# Pairing a strand and covering a hydrophobic patch on YxeP

A protein surface that combines exposed backbone with greasy side chains poses two chemical problems at once. The backbone needs hydrogen-bond partners at precise distances and angles, while the side chains need a nonpolar surface shaped to cover them. This site on the putative hydrolase YxeP from Clostridium has both features, with positive charge at the rim. Here a 79-residue minibinder is varied against it.

Target sequence: MEEEEIKKLKELVCSTIEKNAEKIINFSKSVEKEPELGFKEEKTSKKVKNIFDEIGLRYRDGLALTGVKAKLKDQCEGVNVAVLGELDAVICRGNKNSNPETGAAHTCGHHLQLGALIGAAVGLKLSGISDKLDGNVTFFCGTFRGMY

Starting binder: GYKEYRFRFNVRGEPVTARVYQQEPMSEDAINMTKFVVSETFDVDIPDVKLIEWEFVRFVDDSEGLPGFFMIIPIQRNQ

Predicted complex (target, then binder):
């Protein structure tokens, strides 16, 4: 693949992300406003699955209770790039966005990390470039300490 | 910025290499996450993913963006 073609594909993905920026930003803000502790991230996991449903990305859920896995392409071929996003918040009762019952808050920035994963999924899926890639991308969302 | 690591696994008798990119030094948690991703990639149980070795490769100078890490795992067919 020529360097100029790669540049055009990157621009198409970035343009697709920009076109959907409000959705991606609102996703991240929604996660920040509803923080959940590890293995109890039912709402956060549902928000991820809702985006995957909307963009037509198939996924498997129930990984260590709340985790979600989605592949950009249905079949494995070539290099697989795994992109990881963490669902969990931590206890920080002094935070303005903390959950009043659990004390959970996204003070470690996992809502932004997860937002970046969602942005990549939206951009790669909706730009239509997946068949031009020589490999696959897999999106893993979870409480990773509990997945192993 | 990001650091590049190389992992070598044996997965049910097959060699598998993974490149891991993260900002932190290598840790047991990162090794275990890598094993999990490999197990999910090849649809095997985690104990079937046997770590042979890992090594630090280089600093990645052009790495930008939010904290996180990703892996590159070659998908090999048994043929």
């Amino acid at each position: 693949m020529e360097e100029e073609e790669i540049k055009k594909l990157k621009e198409l993905v970035c343009s697709t992300i920009e076109k959907n920026a409000e959705k991606i930003i609102n996703f991240s803000k929604s996660v920040e406003k509803e923080p959940e502790l590890g293995f109890k991230e039912e709402k956060t996991s549902k928000k991820v699955k809702n985006i995957f449903d909307e963009i037509g990305l198939r996924y498997r859920d129930g990984l260590a209770l709340t985790g979600v896995k989605a592949k950009l392409k249905d079949q494995c071929e070539g290099v697989n790039v795994a992109v990881l996003g963490e669902l969990d918040a931590v206890i920080c009762r002094g935070n303005k966005n903390s959950n009043p019952e659990t004390g959970a808050a996204h003070t470690c920035g996992h809502h932004l990390q997860l937002g970046a994963l969602i942005g990549a999924a939206v951009g790669l899926k909706l730009s239509g470039i997946s068949d031009k890639l020589d490999g696959n991308v897999t999106f893993f969302c979870g409480t990773f300490r509990g997945m192993y | 910025g990001y650091k590049e690591y190389r992992f070598r696994f044996n997965v049910r008798g097959e060699p598998v290499t993974a490149r891991v990119y993260q900002q932190e030094p290598m840790s047991e948690d990162a090794i275990n996450m890598t094993k999990f991703v490999v197990s999910e990639t090849f649809d095997v149980d985690i104990p079937d993913v046997k770590l042979i070795e890992w090594e630090f490769v280089r600093f990645v100078d052009d790495s930008e963006g939010l904290p996180g890490f990703f892996m590159i795992i070659p998908i090999q067919r048994n043929q």

All structures and outcomes below are computed predictions, and none has been confirmed by experiment.

In the starting model, the binder's first helix lays Met33, Phe36 and Val37 over a patch formed by target Leu84, Phe140 and Phe144. Binder Glu40 forms salt bridges with target Arg60 and Lys69. Alongside, the binder's fourth strand pairs with the target backbone, binder Met71, Ile73 and Ile75 bonding to target Ala82, Asn80 and Gly78 respectively.

Each variant is made from the best design so far, called the parent. Changes always refer to binder positions.

## The helix face and the neighbouring loop

F36I/V37W ranks far worse than the parent. Both binder positions originally rest against target Phe140, and the variant cannot be placed reliably on the target. Removing an aromatic ring while putting a much larger one next door plausibly spoils the fit, though the two effects cannot be separated.

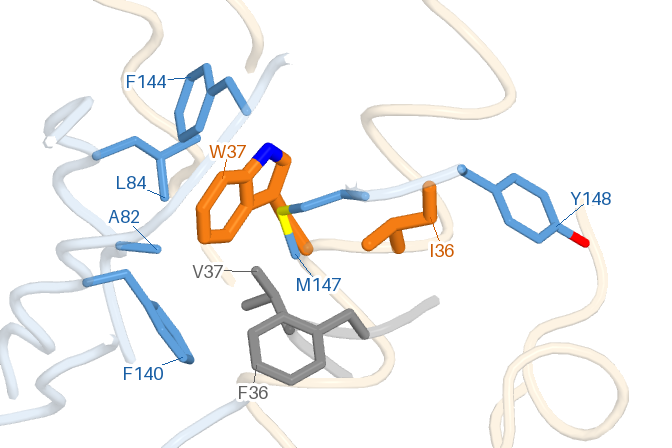
F36I/V37W near target Leu84, Phe140 and Phe144, with old side chains in gray, new ones in orange and target residues in blue. Only one of the repeated predictions is pictured each time, with dashes for its possible hydrogen bonds; the text counts only contacts that most of the models share.

M33E/F70A/M71P brings a large predicted loss, and no trustworthy complex emerges. Glutamate puts a charge where binder Met33 meets target Leu84 and Phe144. Proline removes the backbone NH from a strand position that pairs with target Ala82. Either could be costly, as could trimming binder Phe70, although that ring only grazes the target.

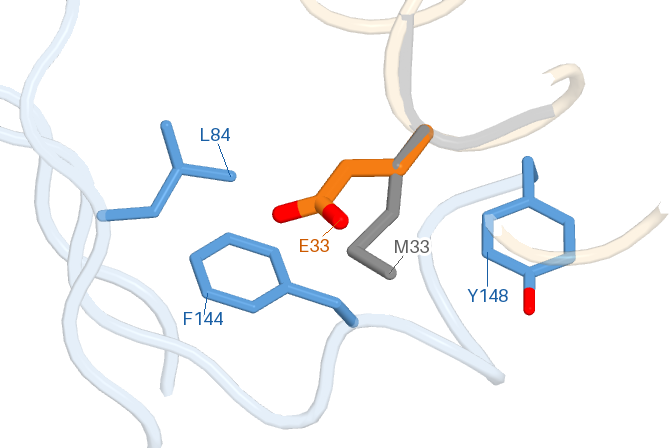
M33E laid onto the parent's pose, beside target Leu84, Phe144 and Tyr148.

F69N ranks better and becomes the parent. In the loop before the binder's fourth strand, phenylalanine simply leans on target Leu84. Asparagine keeps that contact and adds a hydrogen bond between the two backbones. Since this bond uses main-chain atoms, the smaller residue may help by letting the loop settle differently. The gain comes even though binder Glu40 loses its salt bridge to target Arg60.

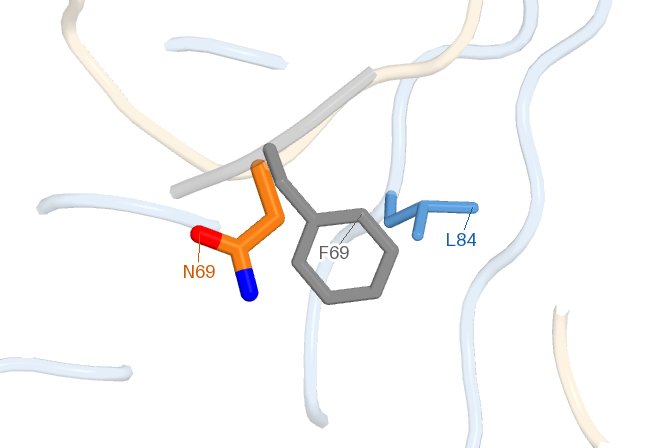
F69N next to target Leu84.

## The strand and the helix's aromatic neighbours

Q23E/P67V/I73H ranks far worse. Binder position 23 has no lasting target contact in either form, but position 67 leaves target Ala116, and position 73 loses its backbone bond to target Asn80. The binder shifts, and its Asn69 pairs with target Ala82 in place of Leu84. Disturbed strand pairing is a likely cause.

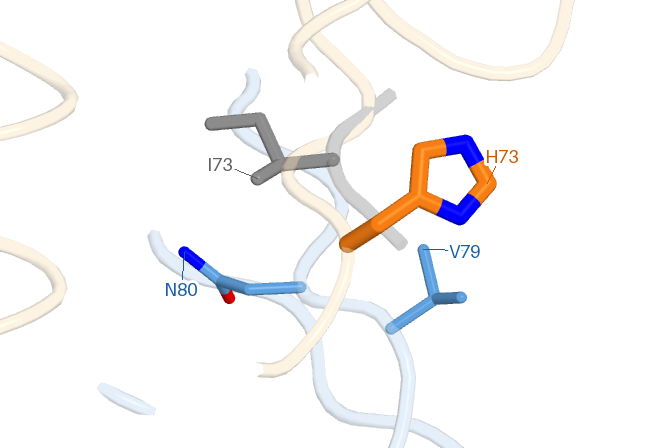
I73H with target Val79 and Asn80.

A large predicted loss follows from M33D/N69V. Binder Met33 lies against target Phe144 and Tyr148, whereas aspartate keeps only the former. Binder Val69 trades the backbone bond with target Leu84 for one with Gln113, and the pose moves. A charge among aromatic rings looks unfavorable, but the loop change may contribute too.

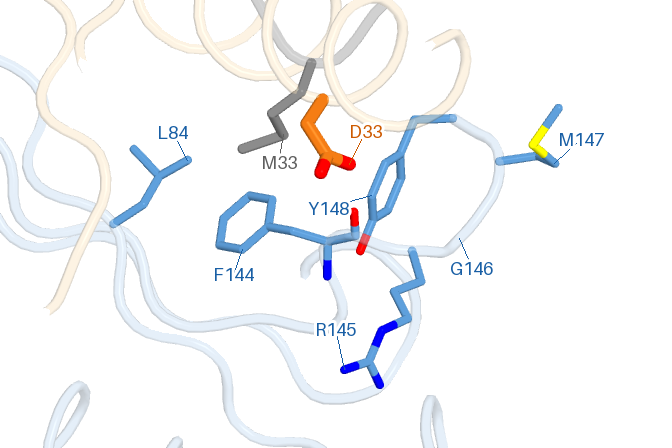
M33D among target Leu84, Phe144, Met147 and Tyr148.

V20I/M33D/I75F also ranks far worse. Binder position 20 stays out of the interface, while Phe75 keeps the backbone bond to target Gly78 and spreads along target Cys76 to Val79. Binder Asp33 finds hydrogen bonds to the backbone of target Arg145 and Gly146, yet binder positions 29, 32 and 33 all lose interactions with target Tyr148. The new polar bonds apparently do not compensate.

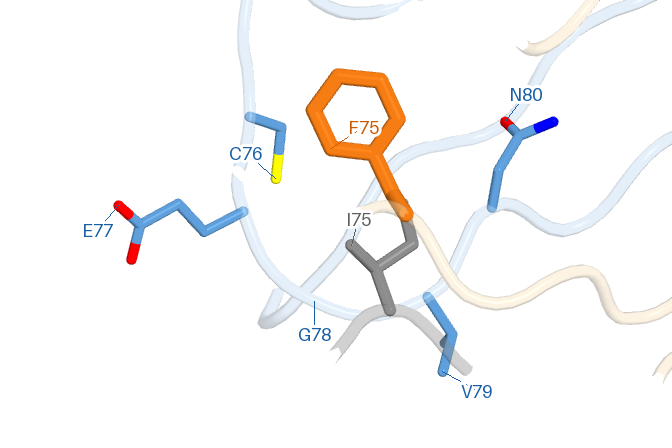
I75F along target Cys76 through Asn80.

For N32V/E40Q/P67H, the predicted loss is large. Binder position 32 lets go of target Tyr148, and position 67 of target Ala116. Binder Gln40 still touches target Phe140, but offers target Lys69 a neutral hydrogen bond in place of a salt bridge. Several areas are affected together, so no single change can be blamed.

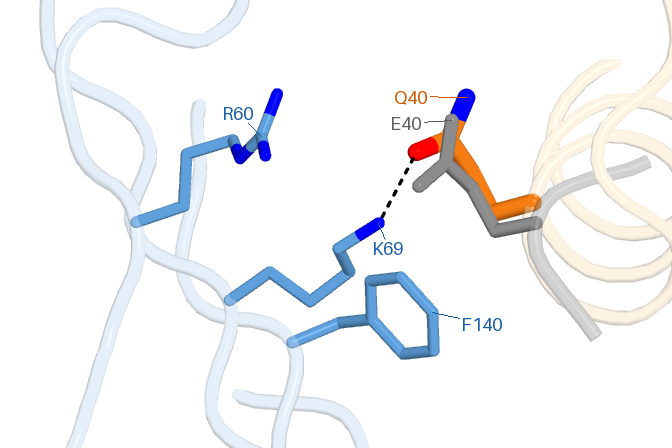
E40Q facing target Arg60, Lys69 and Phe140.

F36M ranks worse. The binder's phenylalanine spans target Phe140 and Met147, while methionine reaches only Phe140. Other helix residues pick up contacts without making up the difference. Both side chains are hydrophobic, which suggests that the ring's breadth and rigidity matter here.

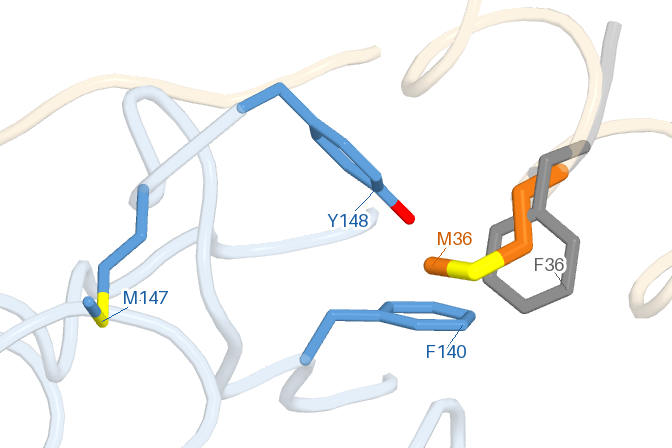
F36M beside target Phe140, Met147 and Tyr148.

I73T produces a large predicted loss. Threonine touches target Val79, but the backbone bond to target Asn80 disappears and the binder slips, its Asn69 again pairing with target Ala82. Threonine is branched like isoleucine but smaller and more polar. Together with the histidine variant, this suggests that an aliphatic side chain helps seat the strand.

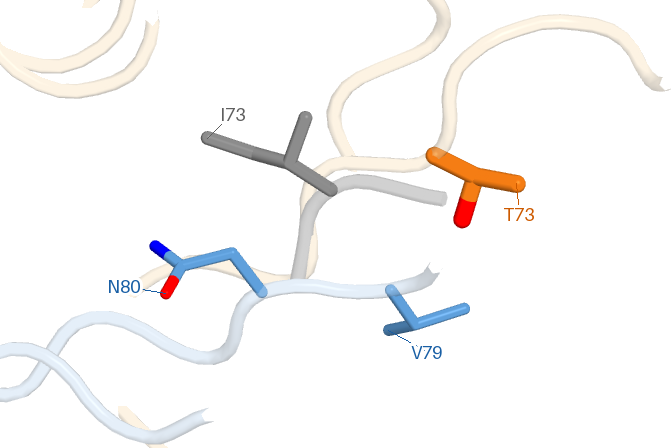
I73T near target Val79 and Asn80.

M33D on its own ranks worse. Aspartate again bonds to the backbone of target Arg145 and Gly146 and gives up target Tyr148. As the pose shifts, binder Phe36 comes off target Phe140. A short, charged residue seems a poor substitute for methionine's nonpolar reach. The loss is milder than in the earlier M33D combinations, so their other changes probably add to the cost.

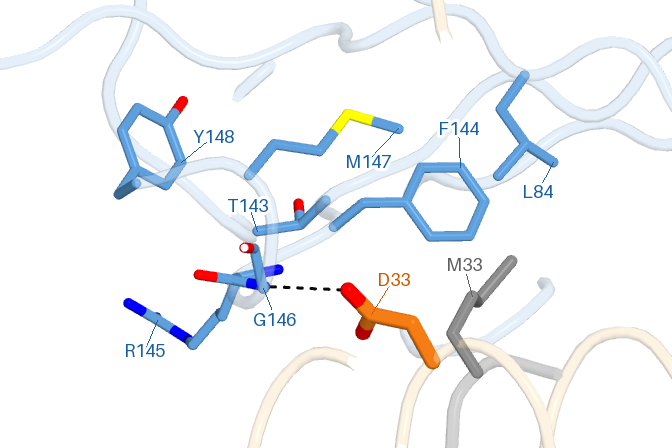
M33D with target Leu84 and the stretch from Thr143 to Tyr148.

## The alignment of the paired strands

V37I/M71G/P74V ranks about level with the parent and is not carried forward. Binder Ile37 adds contact with target Leu84, and binder Val74 meets target Val81, where proline only skims Gly78 and Val79. In the shifted pose, binder Gly71 pairs with target Leu84 instead of Ala82. Backbone pairing thus survives without a side chain at 71, and gains and losses may simply cancel.

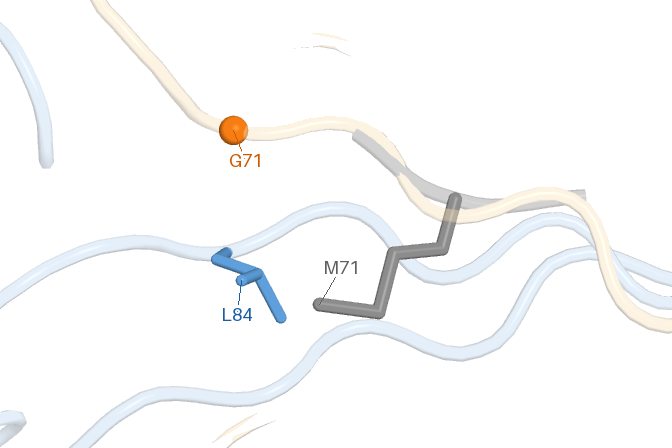
M71G at target Leu84, with the parent laid onto the new pose.

P74W leaves the ranking essentially unchanged, so the parent stays. Tryptophan covers target Val79 and Val81, and the repositioned helix gains contact with target Leu84 and Tyr148. Meanwhile, binder Asn69 loses its backbone bond to target Leu84. Added hydrophobic contact does not guarantee a predicted gain.

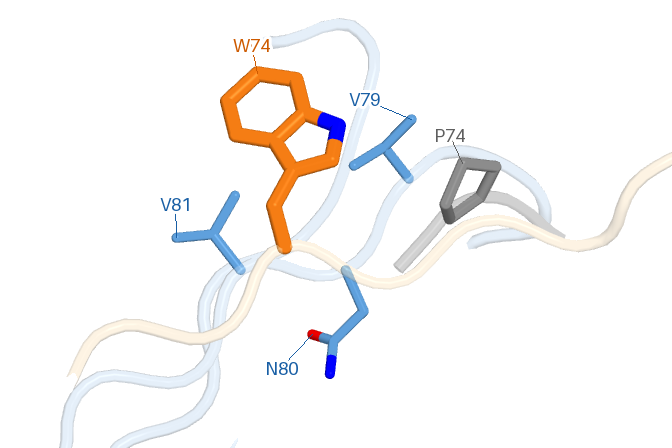
P74W by target Val79, Asn80 and Val81, with the parent laid onto the new pose.

I46E/F70L gives a predicted gain, and both changes are carried forward. Binder Phe70 only brushes the target, whereas leucine nestles against target Val83, Gln113 and Ala116. Binder position 46 largely withdraws from target Tyr148, which binder Phe36 now reaches. Leucine's fit is an appealing explanation, but neither change is tested alone.

The pose also shifts. In this new parent, binder Met71 takes over from Asn69 as the backbone partner of target Leu84, and binder Ile75 pairs with target Asn80. The strand alignment has slid by two residues.

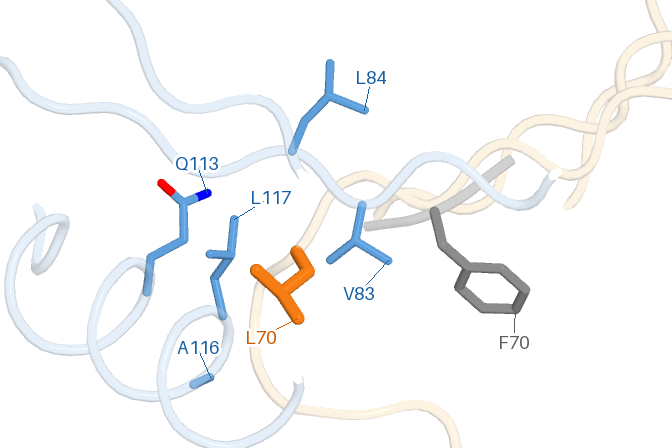
F70L among target Val83, Gln113, Ala116 and Leu117, with the previous parent laid onto the new pose.

## The polar rim and the flanks of the interface

D29Q/E40R/I75N ranks far worse, with no dependable placement on the target. In the parent, binder Glu40 bridges to both Arg60 and Lys69 of the target, so arginine would face like charges. Repulsion is a reasonable suspect. However, the variant also alters binder Asp29, which hydrogen-bonds to target Tyr148, and makes a paired strand position polar.

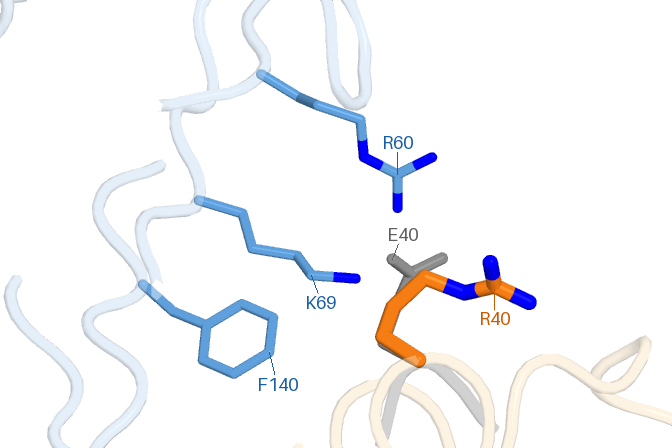
E40R laid onto the parent's pose, near target Arg60, Lys69 and Phe140.

M33F/E40W/I75V shows a large predicted loss and likewise leaves the complex uncertain. Tryptophan cannot replace the salt bridges of binder Glu40. A rigid ring may also fit poorly where binder Met33 threads among target Leu84, Phe144, Met147 and Tyr148. The effect of shortening binder Ile75 is unknown.

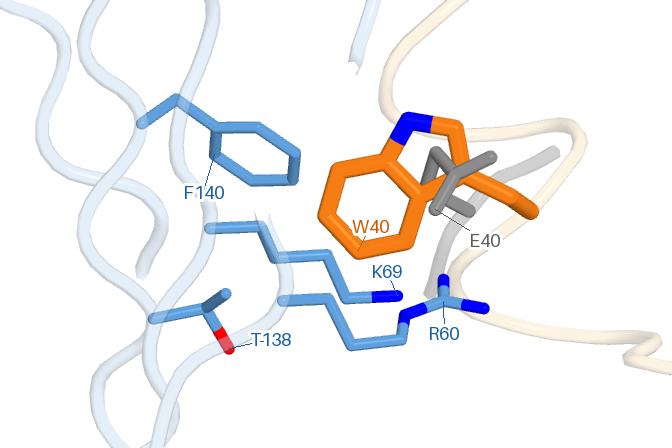
E40W laid onto the parent's pose, with target Arg60, Lys69, Thr138 and Phe140.

T41D/M71P ranks far worse. The local contacts do little to explain this: binder position 41 still hydrogen-bonds to target Asn80, and position 71 keeps a backbone bond to target Leu84. Elsewhere, contacts with target Met147, Tyr148 and Val79 thin out. Proline can accept a backbone hydrogen bond but cannot donate one, so it may strain the pairing, and the new charge may carry its own cost.

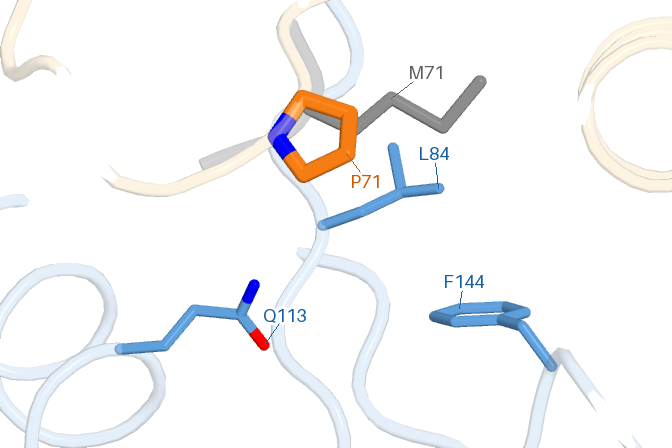
M71P beside target Leu84, Gln113 and Phe144.

With A30G comes a large predicted loss. Binder Ala30 has no consistent target contact, yet the variant yields no credible bound arrangement. Glycine favors helices much less than alanine does, so the change may loosen the helix that presents binder Met33 and Phe36.

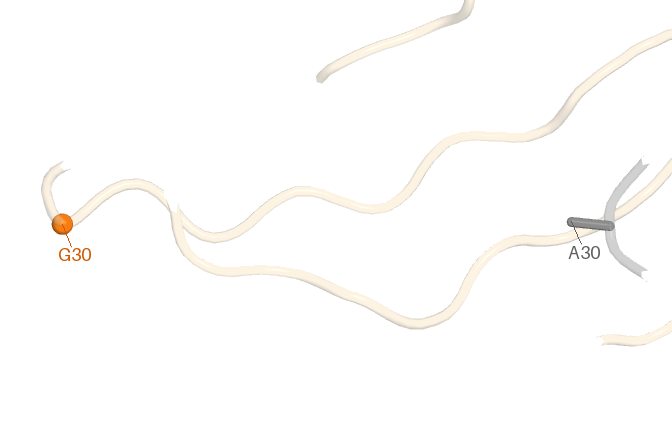
A30G laid onto the parent's pose, with no target residue close enough to draw.

F42Y/E53S/P74V ranks better, and all three changes are kept. Binder Val74 rests against target Val81, which proline scarcely reaches, and valine is well suited to a strand. Binder Tyr42 lightly touches target Cys76 and Asn80, while binder Ser53 stays outside the interface. Binder Thr41 loses its hydrogen bond to target Asn80. Valine offers the clearest new contact, but it also appears in an earlier level variant and cannot take sole credit.

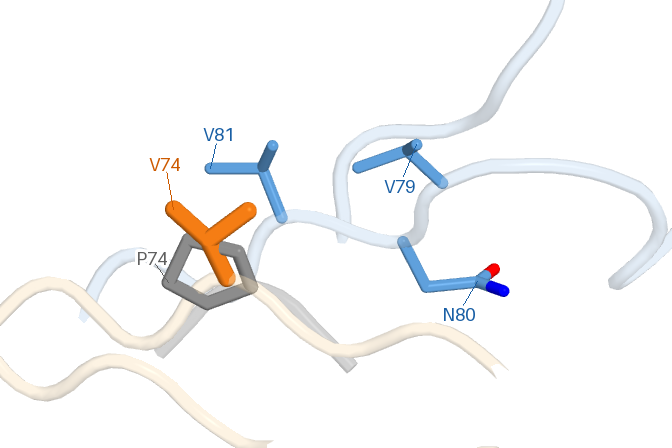
P74V alongside target Val79, Asn80 and Val81.

## The interface as a whole

The best design carries F42Y/I46E/E53S/F69N/F70L/P74V. It ranks far better than the start, and its interface is predicted with confidence.

Final binder: GYKEYRFRFNVRGEPVTARVYQQEPMSEDAINMTKFVVSETYDVDEPDVKLISWEFVRFVDDSEGLPGNLMIIVIQRNQ

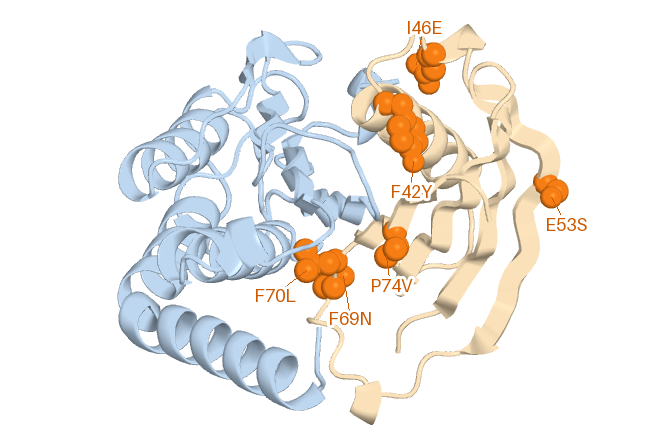
The final complex, with the target in pale blue, the binder in pale orange and side chains that differ from the start as orange spheres.

The predictions favor a helix that covers target Leu84, Phe140, Phe144, Met147 and Tyr148. On the binder, that means a flexible nonpolar residue at 33, an aromatic ring at 36 and a compact aliphatic residue at 37. At the rim, they favor an acidic residue at binder position 40, facing target Arg60 and Lys69. The best design also keeps binder Asp29 and Asn32 against target Tyr148.

They also favor a hydrophobic strand, with binder Met71, Ile73 and Ile75 pairing through their backbones with target Leu84, Ala82 and Asn80, and binder Val74 against target Val81. In the preceding loop, binder Asn69 ranks above phenylalanine and ends with a backbone hydrogen bond to target Gln113, while binder Leu70 fits against target Val83, Gln113 and Ala116.

Single changes argue against aspartate at binder position 33, methionine at 36, threonine at 73 and glycine at 30, even though that last position makes no direct contact. Combined changes suggest, less firmly, avoiding proline at 71, great bulk at 37 and removal of the negative charge at 40.